# Side-chain changes in a minibinder against a glyoxalase

The target is a glyoxalase from the FCB group.

Target sequence: MGRVAHFEIVASDPQQAATFYNGVFGWEIRPWDGHGEYLLVLTGEDDEVPGINGAIVHRSQSPAGSVNLVDVVSLDTAMVRVAENGGTIVHTRTTVPGVGYVAYCRDPEGNAFGLIERSPTAS

Starting binder: DDDDEESLWRNRLLFLVAALYFLRYLRRRRRRGSDPEDDRDELYDLMLRFMRRNNLDDDWQDWFFDFLRQFRDFVND

This is the structural model for those sequences.
Amino acid sequence: MGRVAHFEIVASDPQQAATFYNGVFGWEIRPWDGHGEYLLVLTGEDDEVPGINGAIVHRSQSPAGSVNLVDVVSLDTAMVRVAENGGTIVHTRTTVPGVGYVAYCRDPEGNAFGLIERSPTAS
Amino acid sequence: DDDDEESLWRNRLLFLVAALYFLRYLRRRRRRGSDPEDDRDELYDLMLRFMRRNNLDDDWQDWFFDFLRQFRDFVND
């Protein structure tokens, strides 16, 4: 079982998209270093309303469009199930110390998505 | 051999990892009993560990060091 934990919005002009979403929803958009390729989107920092955070990604960095990150119990089990159901692994298991394990996949239609297994003791 | 897509996924991964660490830090800052200095130090240690574990090439090492420096400025505010 898995739920989406992180979303991405693809844009040719990330700053314009950030201004739009801030104006409409009040999302706080944080730039990474002046390159503008990836902007962190904070939709609810105070945890007052259930939701997820995401990013705005420049189109040049998102070859398959938007990439949702799905939270899974076991990355290895999920990757096996992806392959068994006609998907592919495009970037295999990467350890993120203190956070867990991440991979990128494609479904049979070619849409990309990410997988994350949370593990506070990942090292 | 066409590995341009592999490079793009690697770049995407690095951006995601940076975001995951920052989001982790923000969550820890809101938990009870958390000490700001300890949370900041842990964040830097985890990011450095990630960098060493994944043998980032020279271009990505430079990017990640720049990110760590700017991130330190963020967390000191």
């Amino acid at each position: 079982m898995g739920r989406v934990a992180h979303f991405e919005i693809v844009a040719s002009d990330p700053q314009q998209a950030a201004t739009f979403y801030n104006g409409v929803f009040g999302w706080e958009i944080r730039p990474w270093d002046g390159h503008g390729e990836y902007l962190l989107v904070l939709t609810g920092e105070d945890d007052e309303v259930p939701g997820i955070n995401g990013a705005i990604v420049h189109r040049s960095q998102s070859p398959a469009g938007s990439v949702n990150l799905v939270d899974v119990v076991s990355l290895d089990t999920a990757m096996v199930r992806v392959a068994e159901n006609g998907g592919t692994i495009v970037h295999t298991r990467t350890t993120v110390p203190g956070v867990g394990y991440v991979a990128y996949c494609r479904d049979p239609e070619g849409n990309a998505f990410g997988l994350i297994e949370r593990s506070p003791t990942a090292s | 051999d066409d590995d341009d897509e592999e490079s793009l996924w690697r770049n995407r991964l690095l951006f995601l990892v940076a975001a995951l660490y920052f989001l982790r830090y923000l969550r820890r800052r809101r938990r009870r009993g958390s000490d700001p200095e300890d949370d900041r130090d842990e964040l830097y240690d985890l990011m450095l560990r990630f960098m060493r574990r994944n043998n980032l090439d020279d271009d990505w090492q430079d990017w990640f060091f720049d990110f760590l420096r700017q991130f330190r400025d963020f967390v000191n505010d």

All structures and effects on binding described here were computed, and none has been tested by experiment.

Round 1. L13M likely made the binder tighter than the starting design. In the binder's first helix, Leu13 had rested against the target's Thr94, Val102 and Tyr104, whereas methionine kept Thr94 and reached His91. Its longer, unbranched side chain may follow this strand surface more easily. The variant became the template, the design on which further changes were made.

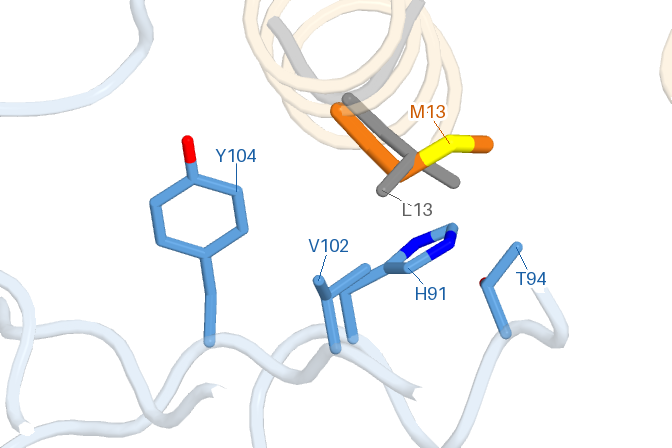
L13M beside the target's His91, Thr94, Val102 and Tyr104, with the old side chain gray, the new one orange and target residues blue. Here and below, any dashes link polar atoms that lie close in one sampled model; some don't hold up in repeat predictions, and the text doesn't count them.

Round 2. Introducing F15R lowered the predicted affinity. Like the phenylalanine it replaced in the first helix, arginine lay against the target's Tyr38 and Gln61, and it added a salt bridge to Glu37 and a hydrogen bond to Gln61. However, a backbone hydrogen bond to Tyr38 disappeared, and the binder's Leu8 lost touch with Gln61. The new polar contacts apparently did not cover these losses, and the change was dropped.

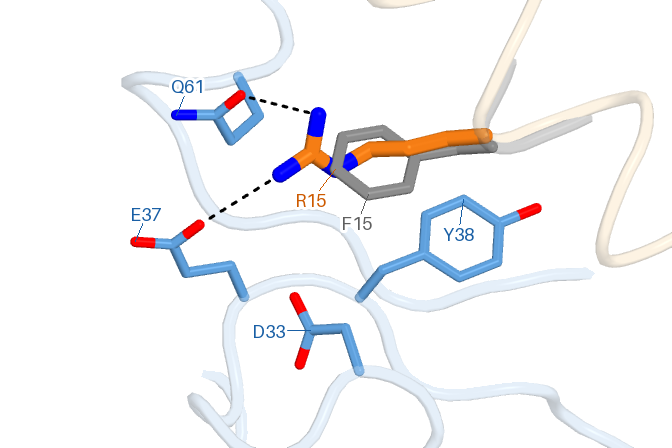
F15R with the target's Glu37, Tyr38 and Gln61.

Round 3. For the F15V/L16M/F22L/R24K variant, the modeled interface bound far worse. All four changes lay in the first helix. Leu22 and Lys24 preserved their predecessors' contacts, but Val15 no longer reached the target's Gln61, and Met16 lost its Val102. Thinner packing may have been responsible, though no single change could be blamed.

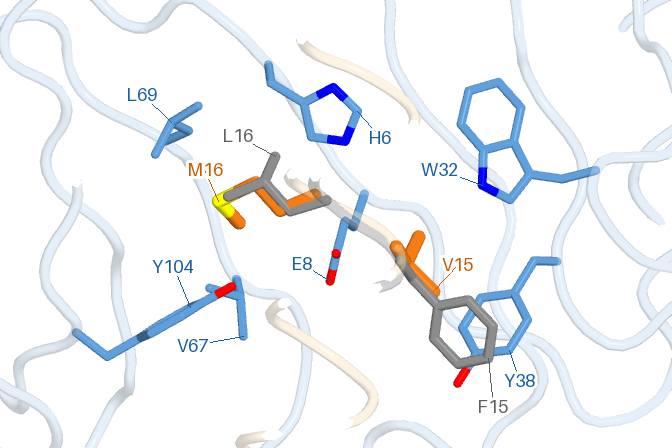
L16M and F15V near the target's Tyr38, Leu69 and Tyr104.

Round 4. Had the binder taken on R10S, the expected result would have been about the same binding. Arg10, in the first helix, only grazed the target's His91, while serine formed a hydrogen bond with it. An exposed hydrogen bond competes with water, which may explain the lack of gain. The template kept arginine.

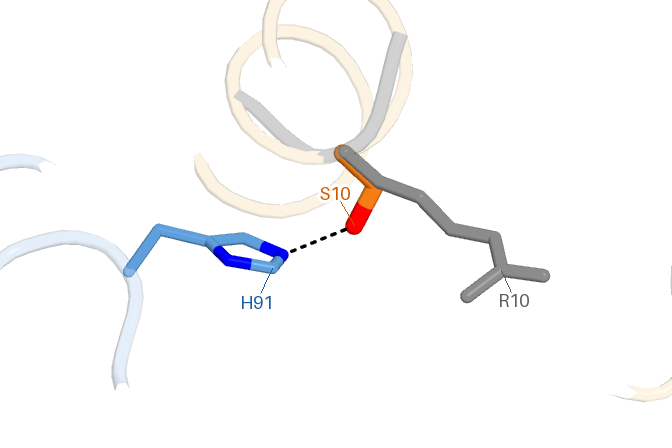
R10S next to the target's His91.

Round 5. N54R appeared detrimental to predicted binding. In the second helix, Asn54 had scarcely reached the target's Thr94 and Thr95, and arginine settled against Thr94. Meanwhile, the binder's Glu5 and Arg12 lost packing against the target's Pro63 and Glu8, respectively. The larger side chain may have nudged the binder, though the contacts gave no clear cause.

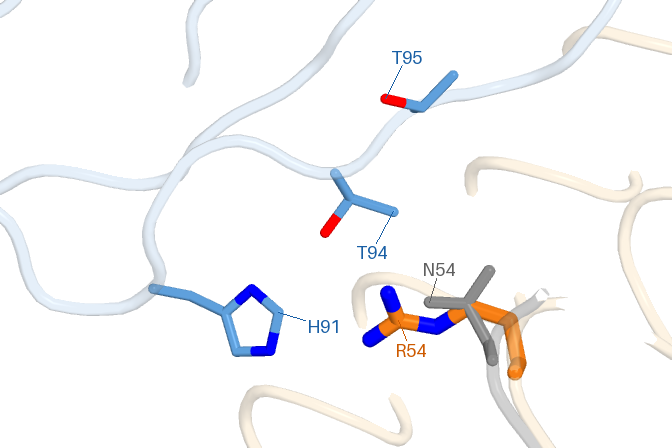
N54R near the target's His91, Thr94 and Thr95.

Round 6. R10E/R12M/L16M/R49Y likely made the binder far looser than the template. No reliable bound arrangement emerged, so only the old contacts offered clues. Arg12, in the first helix, had formed a salt bridge with the target's Glu8 and hydrogen bonds to Ser62 and the backbone of Ala64 and Gly65. Methionine could not replace that network, making R12M a plausible but unproven culprit.

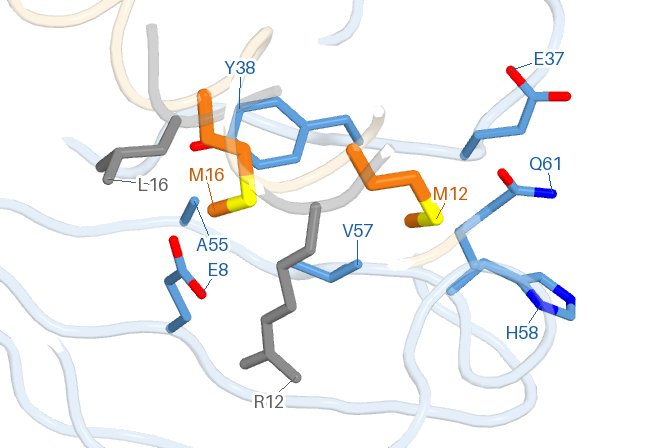
R12M and L16M laid onto the template's pose, near the target's Glu8, Tyr38 and Gln61.

Round 7. Introducing A19V sharply reduced the computed affinity. Ala19, midway along the first helix, had sat against the target's Tyr38, while valine met Trp32 and Leu40 instead. Farther up the helix, the binder's Glu5 and Trp9 came away from the target's Pro63. Valine is bulkier and less comfortable in a helix than alanine, so it may have disturbed a close fit.

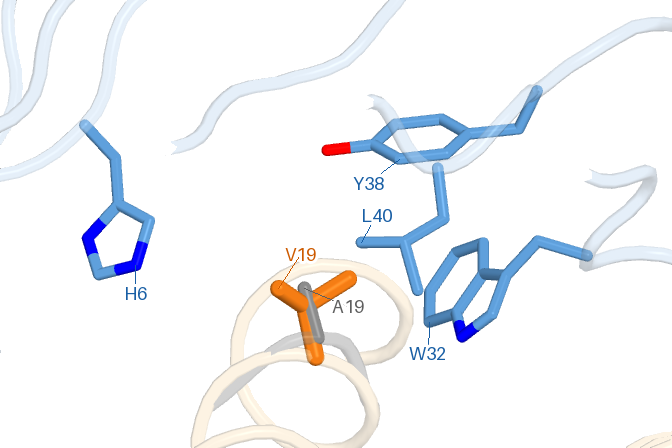
A19V among the target's Trp32, Tyr38 and Leu40.

Round 8. For F15V/L16Q/R53W/N54T, the interface was predicted to bind far worse, and the binder could not be placed with confidence. In the template's first helix, Leu16 nestled against the target's Leu69, Val102 and Tyr104, a greasy patch unlikely to welcome glutamine. Tryptophan also replaced the second helix's Arg53, which had hydrogen-bonded to the target's Thr95. Any of the changes could have contributed.

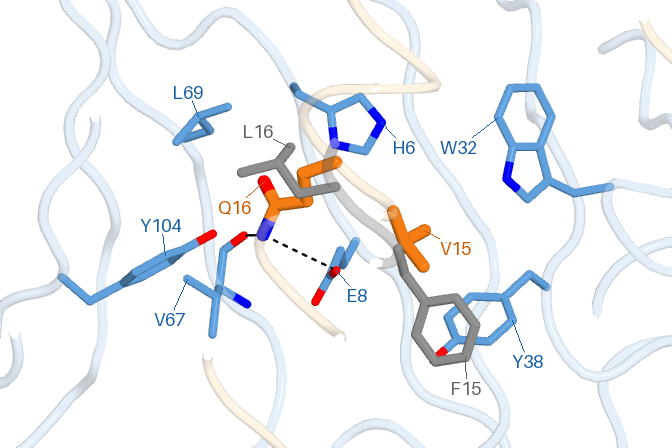
L16Q and F15V with the target's Tyr38, Leu69 and Tyr104.

Round 9. Adopting R10T would have left predicted binding essentially unchanged. Like serine before it, threonine offered a hydroxyl from the first helix and hydrogen-bonded to the target's His91. The two results suggested that this position tolerated small polar residues without profiting from them. Arginine stayed.

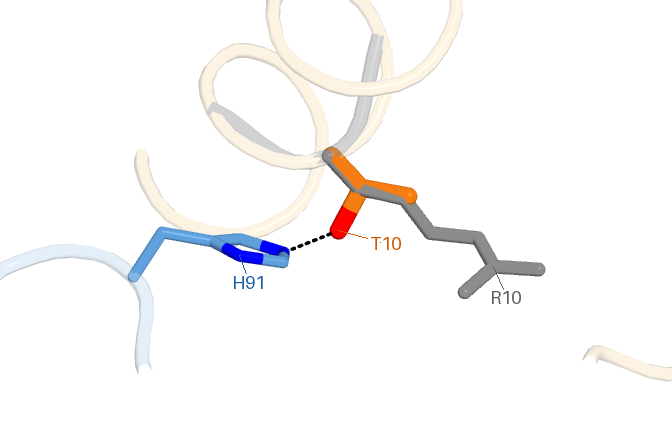
R10T beside the target's His91.

Round 10. W9V/R10M/L16E/R53V appeared highly detrimental to modeled binding, and the binder shifted on the target. In the first helix, Trp9 had spanned the target's Pro63, Ala64, Val90, Tyr104 and Ala112, but valine touched only Tyr104. Glu16 left the leucine's hydrophobic patch and hydrogen-bonded to the target's His6, close to the like charge of its Glu8. Val53 lost the hydrogen bond to the target's Thr95. Lost bulk and charge repulsion probably outweighed the extra packing made by Met10.

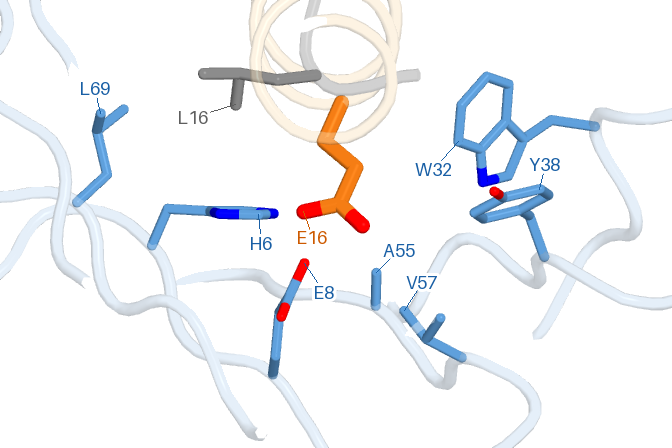
L16E near the target's His6, Glu8, Trp32 and Ala55.

Round 11. M13R/F15K/L23E/L46M likely made the binder much looser than the template, and no dependable complex was obtained. Met13, Phe15 and Leu23 in the first helix had packed against the target, at His91 and Thr94, Tyr38 and Gln61, and Asn53, respectively. Charging all three at once may have made that face too costly to bury.

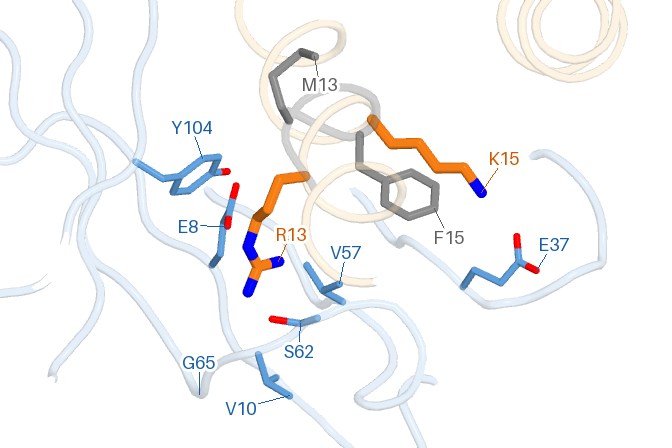
M13R and F15K superimposed on the template's pose, near the target's Glu8, Glu37 and Tyr104.

Round 12. Introducing L8F kept the predicted affinity about where it was. Near the start of the first helix, phenylalanine covered the same target loop residues as leucine, Gln61 and Pro63. The neighboring binder residue Trp9 traded the target's Pro63 and Ala64 for Val67 and His91. The ring seemed to redistribute packing without improving it, and leucine was retained.

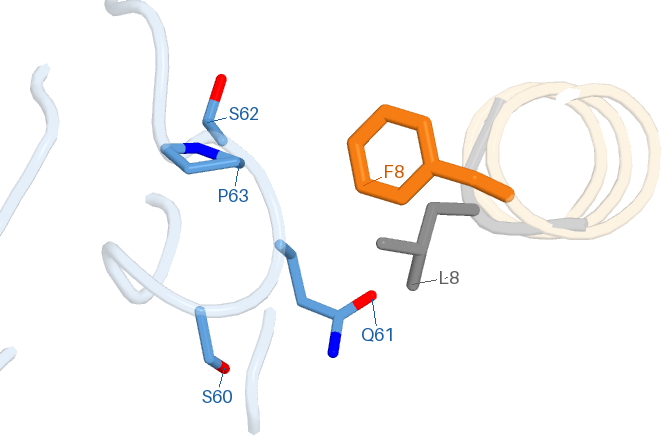
L8F against the target's loop from Ser60 to Pro63.

Round 13. For the Y21I/R24L/Q70M/F74W variant, the computed interface bound far worse. In the first helix, Tyr21 and Arg24 had hydrogen-bonded to the backbone of the target's Pro97 and Gly98, which isoleucine and leucine side chains cannot do. Met70, in the third helix, made no lasting contact. Trp74, in the binder's tail, spread over the target's Glu28, Arg30, Leu40 and Leu42, but this apparently could not offset a weaker hold on the Pro97 loop.

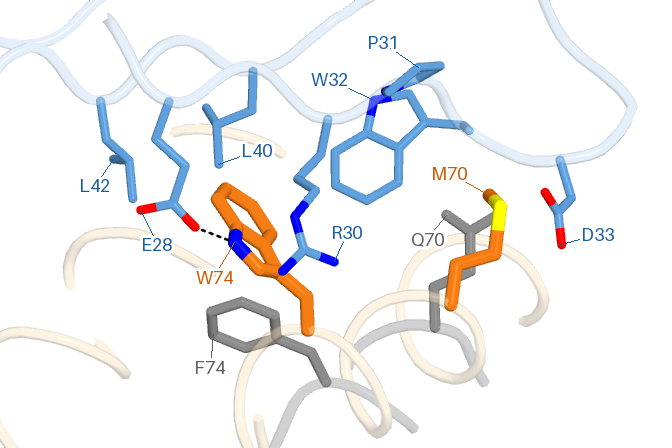
F74W and Q70M near the target's Glu28, Arg30, Trp32 and Leu40.

Round 14. Had the binder taken on D3L/F50Y/Q70D/F74I, the predicted result would have been a large loss of binding. The model found no trustworthy placement. The binder's Asp3 and Gln70 had made little or no contact, while Phe50 in the second helix leaned on the target's Pro97, and Phe74 in the tail on its Arg30. These modest contacts did not explain so large a loss.

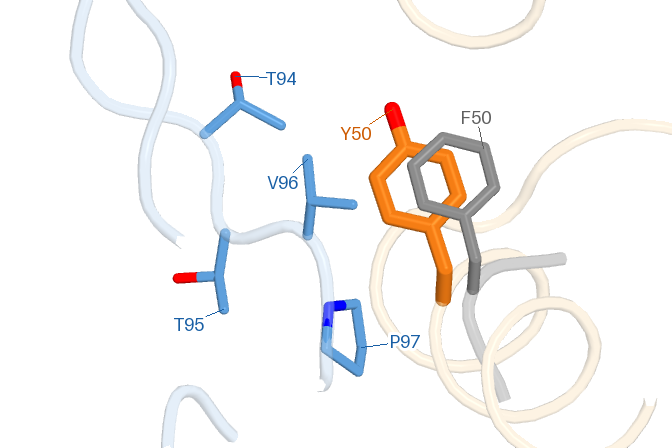
F50Y with the target's Thr94, Thr95, Val96 and Pro97.

Round 15. F15R/F22Y/L26R/W63F appeared beneficial to predicted binding. In the first helix, Arg26 exchanged leucine's packing on the target's Leu42 for a salt bridge with Glu45, part of an acidic loop well suited to a positive charge. Arg15 lay against the target's Tyr38 and hydrogen-bonded to its Gln61, and Tyr22 kept its Leu40 but left Trp32. Phe63, in the third helix, gave up tryptophan's hydrogen bond to the target's Asp33. Since F15R alone had fared worse, the gain presumably depended on its companions, though none was isolated. All four changes entered the template.

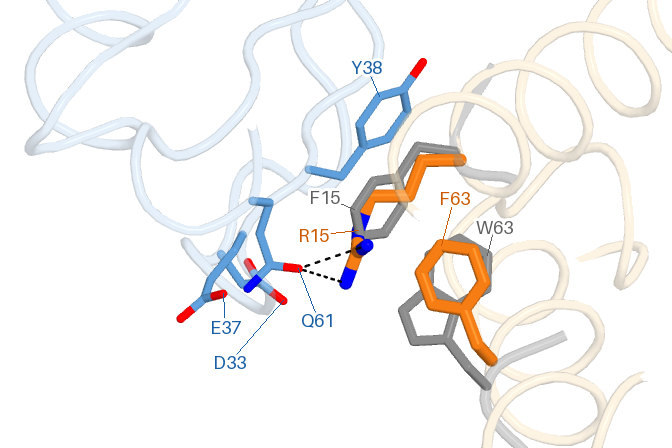
F15R and W63F near the target's Asp33, Glu37, Tyr38 and Gln61.

Round 16. F50Y likely made the binder looser than the new template. Both rings packed from the second helix onto the target's Thr94, Val96 and Pro97, and the added hydroxyl made no hydrogen bond to the target. Partly burying an unpaired polar group may have been the cost, which would also fit round 14. Phenylalanine stayed.

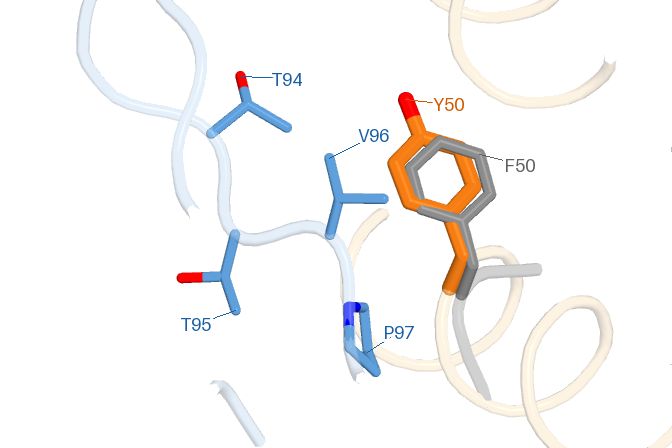
F50Y beside the target's Thr94, Val96 and Pro97.

Round 17. Introducing L46E lowered the expected affinity. Glutamate, in the second helix, touched the target's Pro97 and Gly98 just as leucine had. That turn offers no positive charge, so a carboxylate probably shed water there without compensation. The template kept leucine.

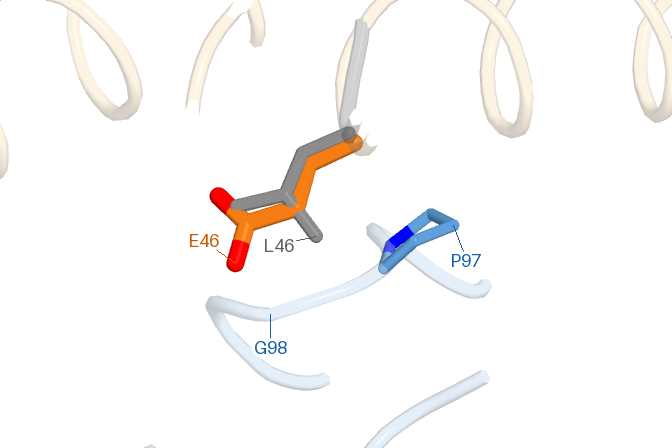
L46E against the target's Pro97 and Gly98.

Round 18. For E5L/R15I/V17W/F50Y, the interface was predicted to bind far worse, with no credible bound structure. In the first helix, the changes removed the side chains behind Glu5's salt bridge to the target's Arg106 and Arg15's hydrogen bond to its Gln61. Tryptophan may also have been too large where the binder's Val17 met the target's Val96, and F50Y had already been unfavorable alone.

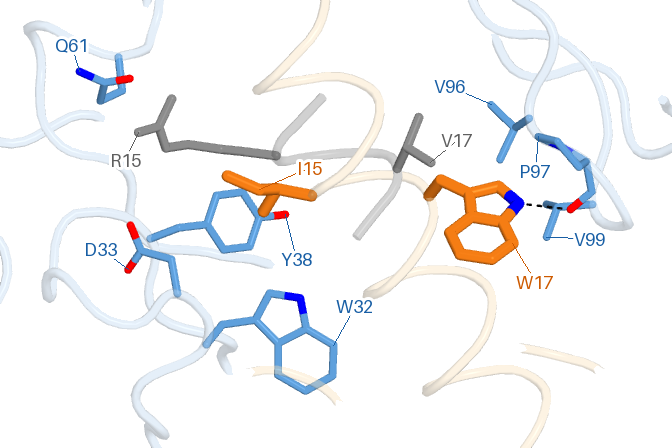
R15I and V17W near the target's Tyr38, Gln61, Val96 and Pro97.

The best design came from round 15 and carried L13M/F15R/F22Y/L26R/W63F. It was predicted to bind far better than the starting design, through a confidently modeled interface.

Final binder: DDDDEESLWRNRMLRLVAALYYLRYRRRRRRRGSDPEDDRDELYDLMLRFMRRNNLDDDWQDFFFDFLRQFRDFVND

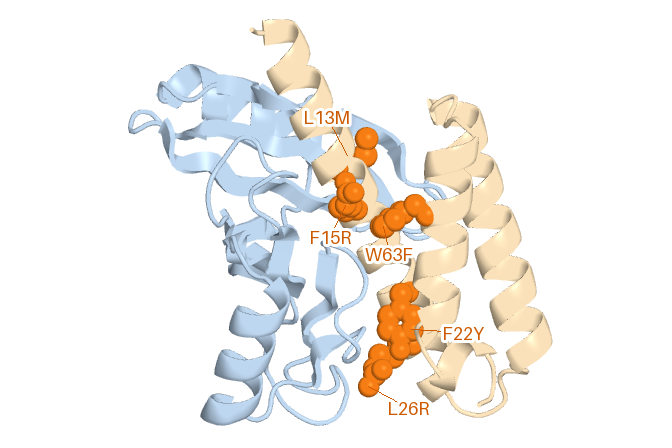
The final complex, with the target pale blue, the binder pale orange and the side chains that differ from the start as orange spheres.

For this target, the predictions favor a first helix with a closely fitted hydrophobic face. On the binder, that means methionine at 13 against the target's His91 and Thr94, and a small alanine at 19 against its Tyr38. A large aromatic at 9 and leucine at 16 also appear to carry the interface around the target's Tyr104, although both were only changed alongside other positions.

The favored polar residues have definite partners. The binder's Arg12 meets the target's Glu8 and the Ser62 loop, Glu5 pairs with its Arg106, and Arg26 and Arg30 face its acidic loop at Glu45. Arginine at binder position 15 was favored only in combination. Around the target's Pro97, the models favor the binder's Tyr21 and Arg24 for backbone hydrogen bonds, with nonpolar Leu46 and Phe50 for packing.

The predictions argue against valine at binder position 19, glutamate at 46, tyrosine at 50 and arginine at 54, and less directly against polar residues at 16. Positions 8 and 10 tolerated the single changes tried but gained nothing. Throughout, an added contact was a poor guide to predicted binding unless the rest of the interface stayed in place.